The starting design was a nanobody of 119 residues, posed against a run of helices and loops on an ASCH domain-containing protein from Bacteroidota. Every structure and outcome here reflects a computer prediction, and none was measured in an experiment.

Target sequence: MKTISIRQPWASLICHGIKDIENRTWSCPKKYLGQRVLIHSSGKPLNYDNFYDSILTNEQLLALPENKEWKDFNFCTGSIIGSVKIVDCVQNHSSIWAEKGVYNWVLKDAILFDKPISNVKGKLSFWDYPYCGIEER

Starting nanobody, numbered sequentially like the target: QVQLVESGGGLVQPGGSLRLSCAASGSSFIIHLMGWYRQAPGEQRESVASMQSNGKAGYADSVKGRFTISRDNAKNTVALQMNSLKPEDTAVYYCHALTIIDGRISLYWGQGTQVTVSS

A model of the two together, with the target as the first chain:
């Protein structure tokens, strides 16, 4: 199944359905529009102290759900944590998650797995992971 | 348990100035985000200005250039200097705070302070 690697905290925010955009310097290939992809989480493990050095805008911080704990976001790394549908690729999208000057991949129907697939090394671009849980697409 | 207390609201003429203050109590740590929302009668509550503990400030387009947010991290206080006030700035202004403690996200609101801009 096609997989993309995304750094934390963005991977978990996407899989929780909070972040509806993936920002990339390259356009999403048309063949992947309408496709569900696995989300591989990468980067350093986050802890609550890292949020004080947050790169979020004030609007993005205020979009975080109240009364969530660290474990509820599942900020693990080196793991396949869920899946999402890529439905469009645009520039200058109005979402608070959209960055200017790059391509905004519009995401829908996010799924967070109950248990991540741990110890998975990430790769660049779209890459194949042998995933049996939802291969009956 | 964080509690927020606003002060500095009142009645002012168009073109006038007010300074709102908000103090947070019940916290032994620096609050990650502090700021101000406002709500006029029959309208939805809207963000006015906010500031992260690292000094990153954000403003609504309608107040940019007229309002200035500042904060004191050691005291967990936030202030809003409101200049060139317009009748459309009339609202109840609420202090708000966002905390992230042991990964837990919590949002707190003050009771609000009335700002009225009228001749």
């Amino acid at each position: 199944m096609k997989t993309i690697s995304i750094r934390q905290p963005w991977a978990s925010l996407i899989c929780h359905g909070i972040k509806d955009i993936e920002n990339r310097t390259w356009s999403c290939p048309k063949k992947y529009l309408g496709q569900r992809v696995l989300i591989h989480s990468s980067g350093k493990p986050l802890n609550y102290d890292n949020f004080y050095d947050s790169i979020l805008t004030n609007e993005q911080l205020l979009a975080l759900p109240e009364n969530k704990e660290w474990k509820d976001f599942n900020f693990c790394t080196g793991s396949i944590i869920g899946s999402v549908k890529i439905v469009d690729c645009v520039q200058n999208h109005s979402s608070i998650w959209a960055e200017k000057g790059v391509y905004n991949w519009v995401l829908k129907d996010a799924i967070l797995f109950d248990k991540p697939i741990s110890n998975v090394k990430g790769k660049l671009s779209f890459w194949d992971y042998p995933y049996c849980g939802i291969e009956e697409r | 348990q964080v509690q927020l207390v606003e002060s500095g609201g009142g009645l002012v003429q168009p073109g006038g100035s007010l300074r709102l203050s908000c103090a947070a109590s019940g916290s032994s740590f620096i609050i990650h985000l502090m700021g101000w929302y406002r709500q006029a009668p029959g309208e939805q509550r809207e963000s006015v200005a906010s500031m992260q503990s690292n000094g990153k400030a954000g403003y609504a387009d309608s107040v940019k250039g007229r309002f200035t947010i500042s904060r004191d991290n050691a005291k967990n206080t936030v202030a809003l200097q409101m200049n060139s006030l317009k009748p459309e700035d009339t609202a109840v202004y609420y202090c708000h705070a966002l905390t992230i403690i042991d990964g837990r996200i919590s949002l707190y609101w003050g009771q609000g302070t009335q700002v009225t801009v009228s001749s």

The binder's Leu33, Tyr37, His96 and Leu98 gathered around target Leu62, while its Ser50 and Gln52 hydrogen-bonded to target Asn58. In CDR3, Gly103, Ile105 and Leu107 made backbone hydrogen bonds along the target's Glu66 to Trp70 stretch, and Arg104 formed a salt bridge with target Glu69. This was the first working design.

The first candidate carried Gly58Asp in CDR2 and Arg104Glu in CDR3, and its predicted binding was much weaker. No reliable pose emerged. Binder Gly58 had only grazed the target, whereas Arg104 had paired with target Glu69. Facing that carboxylate with another plausibly caused repulsion, though the mutations were not separated.

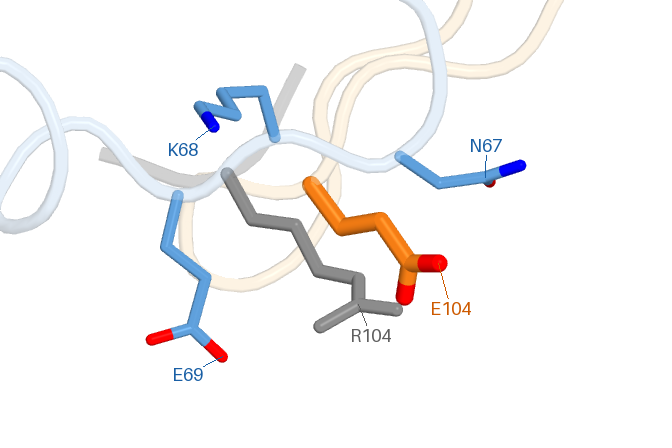
Arg104Glu near target Asn67, Lys68 and Glu69, with the old side chain gray, the new one orange and target residues blue. Throughout, dashed lines are the polar contacts of just the one model drawn; a bond that most other predictions lack is treated as absent in the text.

With Phe29Leu and Leu107Gln, predicted binding was essentially unchanged, and the working design stayed. Position 29 in CDR1 made no lasting contact either way. Gln107 still lay against target Glu66 but lost the backbone hydrogen bond to it, and binder His96 slipped off target Leu62.

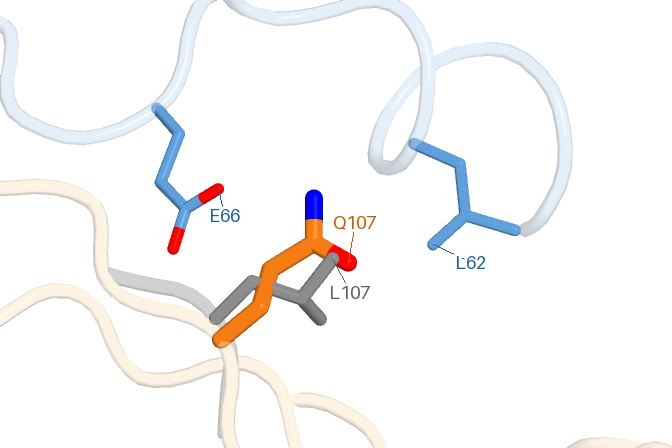
Leu107Gln beside target Leu62 and Glu66.

Lys56Ala with Arg104Lys underperformed in silico and gave no trustworthy pose. Binder Lys56 in CDR2 had been marginal to the interface. Lysine preserved the charge at 104, so arginine's reach and broad guanidinium group may have mattered at target Glu69, unless losing Lys56 was responsible.

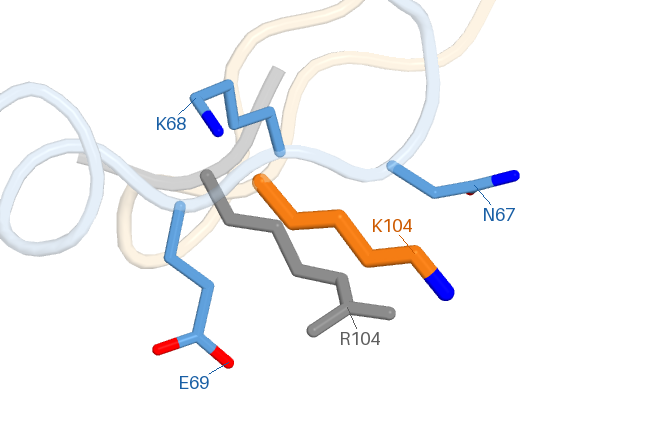
Arg104Lys near target Asn67, Lys68 and Glu69.

The next candidate, Leu33Tyr with Gln52Met, was expected to be a far weaker binder. Its placement was uncertain. Leu33 in CDR1 had rested on target Asn58 and Leu62, and Gln52 in CDR2 had hydrogen-bonded to target Asn58 and the Leu56 backbone. Methionine could not donate such bonds, a possible reason for the decline.

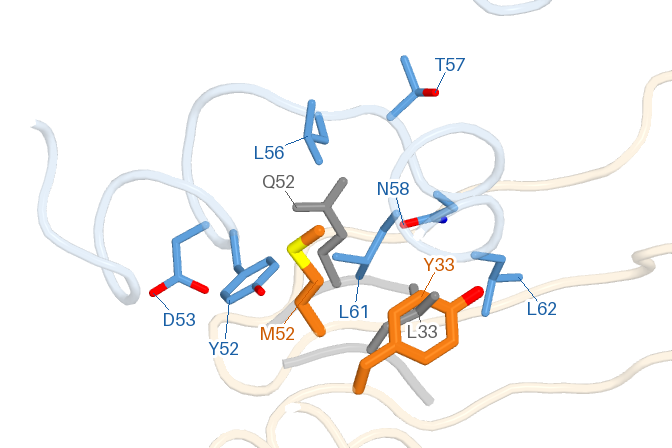
Gln52Met and Leu33Tyr among target Tyr52, Asp53, Leu56, Asn58, Leu61 and Leu62.

For Ser53Arg and Ser106Lys, the modelled interaction got stronger. Neither serine had engaged the target much. Arg53 in CDR2 now made a salt bridge with target Asp53, and Lys106 in CDR3 hydrogen-bonded to target Asn67. Binder His32 also bonded to Asp53, while CDR3 traded backbone bonds with target Lys68 and Trp70 for contacts with target Tyr52. Added positive charge probably suited this acidic surface. This became the working design.

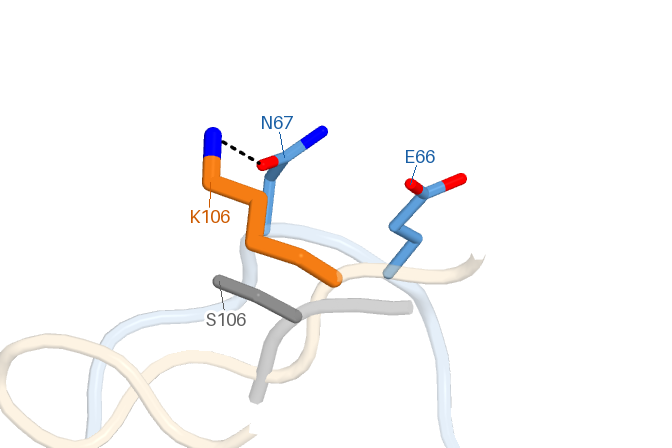
Ser106Lys beside target Glu66 and Asn67.

Adding Gly103Arg and Leu107Arg improved predicted binding, and both were carried forward. Arg103 lay against target Tyr48, and its backbone bond switched from target Tyr52 back to Trp70. Arg107 kept leucine's contacts with target Glu66 while reaching target Leu62, packing there and bonding to its backbone. Binder Ile105 regained its bond to target Lys68. Either arginine could have supplied the gain.

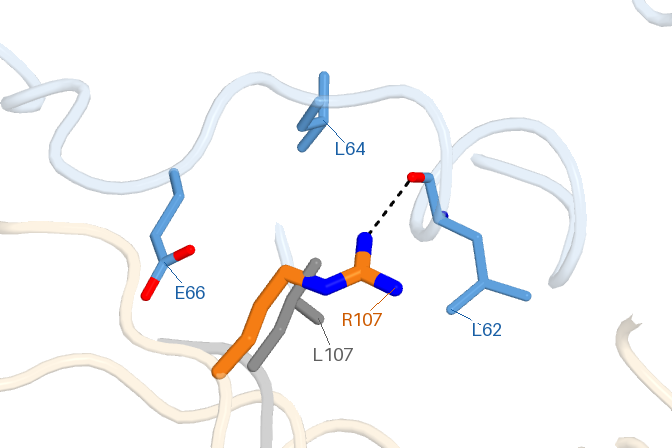
Leu107Arg with target Leu62, Leu64 and Glu66.

Arg103Ser and Arg107Tyr together outperformed the working design in silico and replaced it. Ser103 gave up target Tyr48 but retained the backbone bond to Trp70. Tyr107 preserved the packing on target Leu62 and Glu66 and hydrogen-bonded to the backbone at Leu61, Leu62 and Leu64. Its rigid ring apparently held the hydroxyl at a helix end, where backbone groups often lack partners.

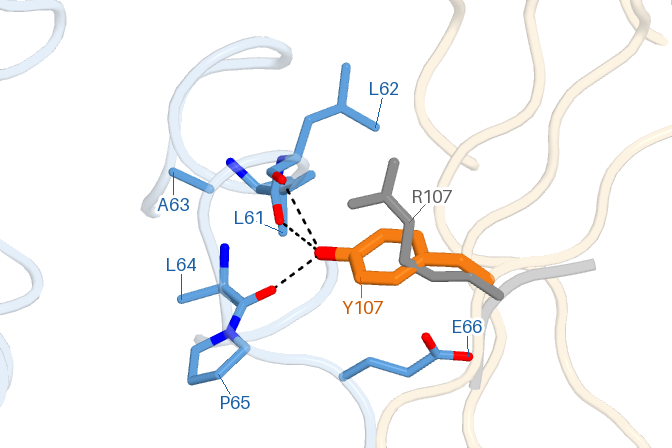
Arg107Tyr along target Leu61 through Glu66.

Predicted binding was reduced by Ser103Pro with Tyr107Phe. Pro103 kept the backbone bond to target Trp70, and Phe107 kept the packing, but the side-chain bonds to the target backbone vanished with the hydroxyl. Binder His32 also lost target Asp53. This suggested that the hydroxyl mattered, although proline may have strained the loop too.

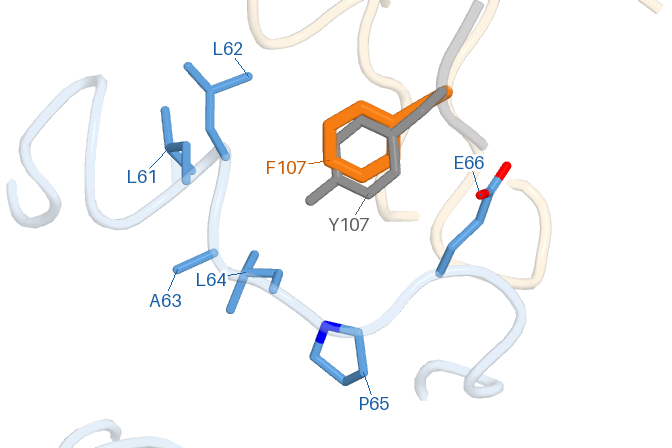
Tyr107Phe along target Leu61 through Glu66.

Arg53Ser and Tyr107Leu restored the starting residues at those positions, and predicted binding was far weaker. Ser53 lost the salt bridge to target Asp53. Leu107 held only target Glu66, giving up the Leu62 packing and the bonds at the helix end. Small gains elsewhere, including binder Leu98 on target Leu62, evidently did not compensate.

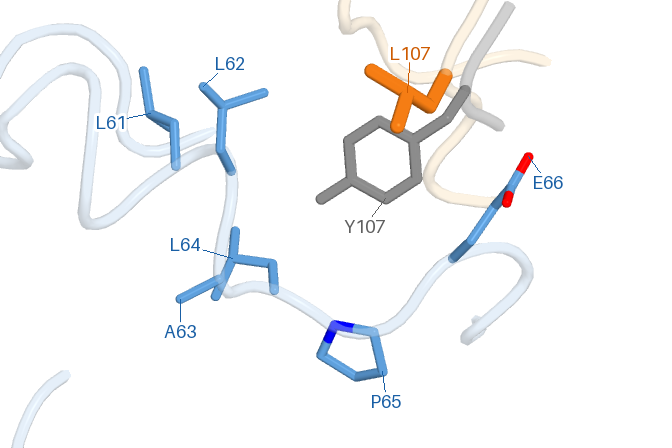
Tyr107Leu along target Leu61 through Glu66.

A candidate combining Ser50His, His96Tyr and Ser103Tyr underperformed badly in silico. His50 in CDR2 still bonded to target Asn58, though no longer through its backbone, and Tyr96 in CDR3 packed on target Leu62, which histidine had only brushed. Tyr103 lost the backbone bond to target Trp70 and hardly engaged anything. Crowding by the larger side chains was possible, but the contacts did not account for so large a drop.

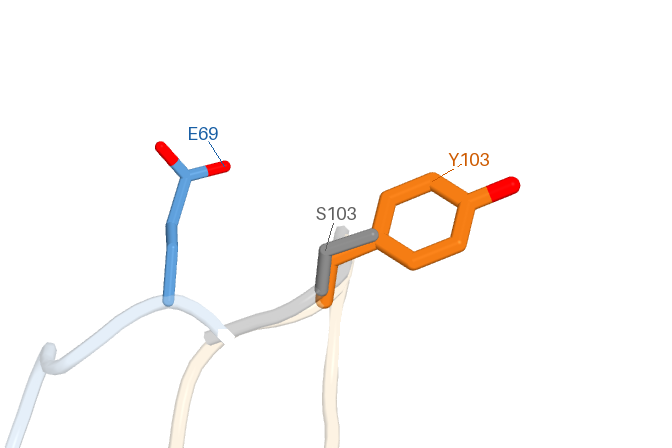
Ser103Tyr near target Glu69.

With Leu98Tyr and Arg104Asn, the modelled interaction got much weaker. No dependable pose was found. Leu98 in CDR3 had packed on target Leu61, where tyrosine may have been too bulky. Asparagine, short and neutral, could not reproduce Arg104's salt bridge to target Glu69.

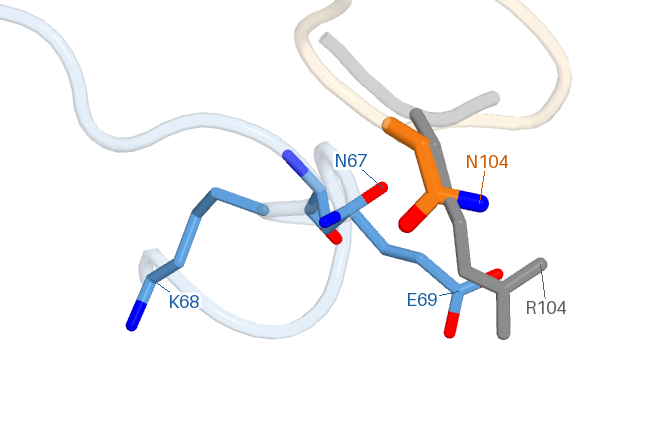
Arg104Asn, overlaid on the earlier design's pose, near target Asn67, Lys68 and Glu69.

Leu33Tyr, Gln52Arg and Arg53Gly gave stronger predicted binding and became the working design. Tyr33 covered target Asn58, Leu61 and Leu62, as leucine had. Binder Arg52 kept glutamine's contacts and added a hydrogen bond to the backbone of target Tyr52. Gly53 surrendered the salt bridge, but binder Asn54 settled against target Asp53. Backbone bonds from binder Ser50 and Ser103 were lost. Since Tyr33 was tolerated here, the earlier decline with Leu33Tyr more likely came from Gln52Met, although the backgrounds differed.

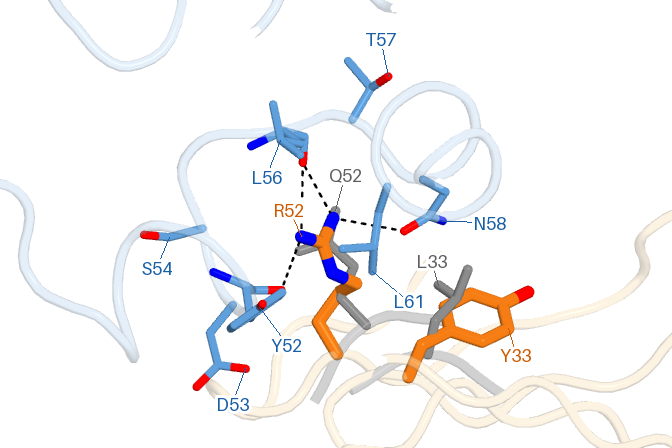
Gln52Arg and Leu33Tyr among target Tyr52, Asp53, Leu56, Asn58 and Leu61.

Predicted binding was sharply reduced for Arg52Glu with Leu98Ile. The candidate had no convincing pose. Glutamate could not donate arginine's hydrogen bonds and brought negative charge near target Asp53. Isoleucine's different branching may also have disturbed the packing Leu98 had made on target Leu61 and Leu62.

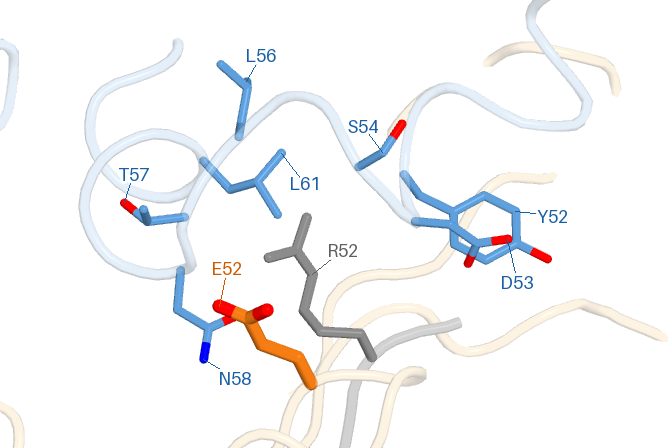
Arg52Glu near target Tyr52, Asp53, Leu56, Asn58 and Leu61.

Arg52Met paired with Arg104Lys was expected to be a much weaker binder. Met52 touched target Asp53 and Asn58 but made none of arginine's hydrogen bonds. Lys104 still lay on target Asn67 and Glu69, yet lost both the salt bridge and the bond to the Asn67 backbone. At both sites, packing seemed a poor substitute for polar bonds.

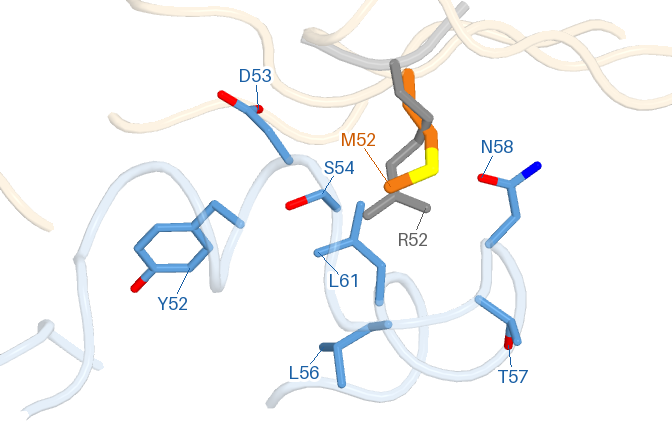
Arg52Met near target Tyr52, Asp53, Leu56, Asn58 and Leu61.

His32Thr and Tyr107Asp left predicted binding far weaker, with no credible pose. His32 in CDR1 had packed on target Tyr52 and bonded to Asp53, perhaps beyond threonine's reach. Aspartate at 107 removed the ring and hydroxyl and put a negative charge near target Glu66. Either could have been responsible.

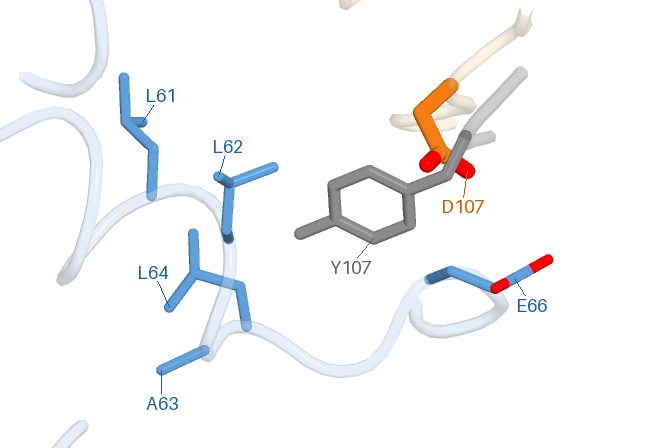
Tyr107Asp beside target Leu61 through Leu64 and Glu66.

The best design overall was the one obtained with Leu33Tyr, Gln52Arg and Arg53Gly. It differed from the start by Leu33Tyr, Gln52Arg, Ser53Gly, Gly103Ser, Ser106Lys and Leu107Tyr. Its predicted binding was far stronger, and its interface was modelled with confidence.

Final sequence: QVQLVESGGGLVQPGGSLRLSCAASGSSFIIHYMGWYRQAPGEQRESVASMRGNGKAGYADSVKGRFTISRDNAKNTVALQMNSLKPEDTAVYYCHALTIIDSRIKYYWGQGTQVTVSS

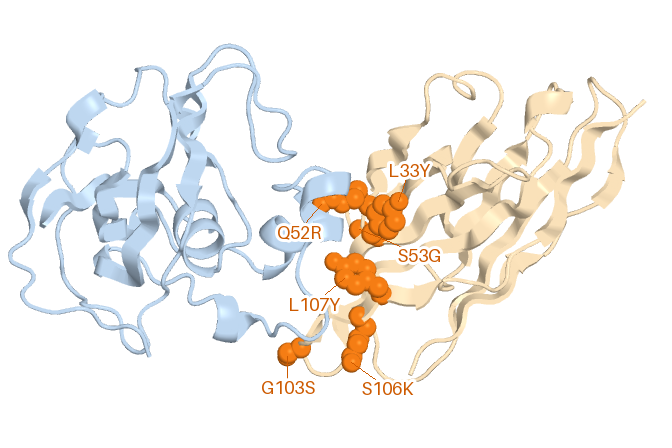
The final complex, with the target pale blue, the binder pale orange and side chains that differ from the start as orange spheres.

The predictions favored hydrogen-bond donors arranged around a hydrophobic patch, though mutations always came in groups, so individual roles remained inferences. Binder position 52 did best with arginine, reaching target Asn58 and the backbone of target Tyr52 and Leu56. Position 107 did best with tyrosine, its ring on target Leu62 and Glu66 and its hydroxyl at the helix end. Arg104, facing target Glu69, was never replaced without a predicted loss, even by lysine.

In support, binder Tyr33, His96 and Leu98 covered the target's Leu61 and Leu62 patch, and Ile105 packed on target Tyr52, Leu64 and Phe73 while pairing with the loop backbone. Binder His32, Ser50 and Lys106 supplied polar partners for target Asp53, Asn58 and Asn67, respectively. Small residues sufficed at binder positions 53 and 103. The predictions argued against acidic side chains at 52, 104 or 107, methionine at 52, and giving up the tyrosine hydroxyl at 107.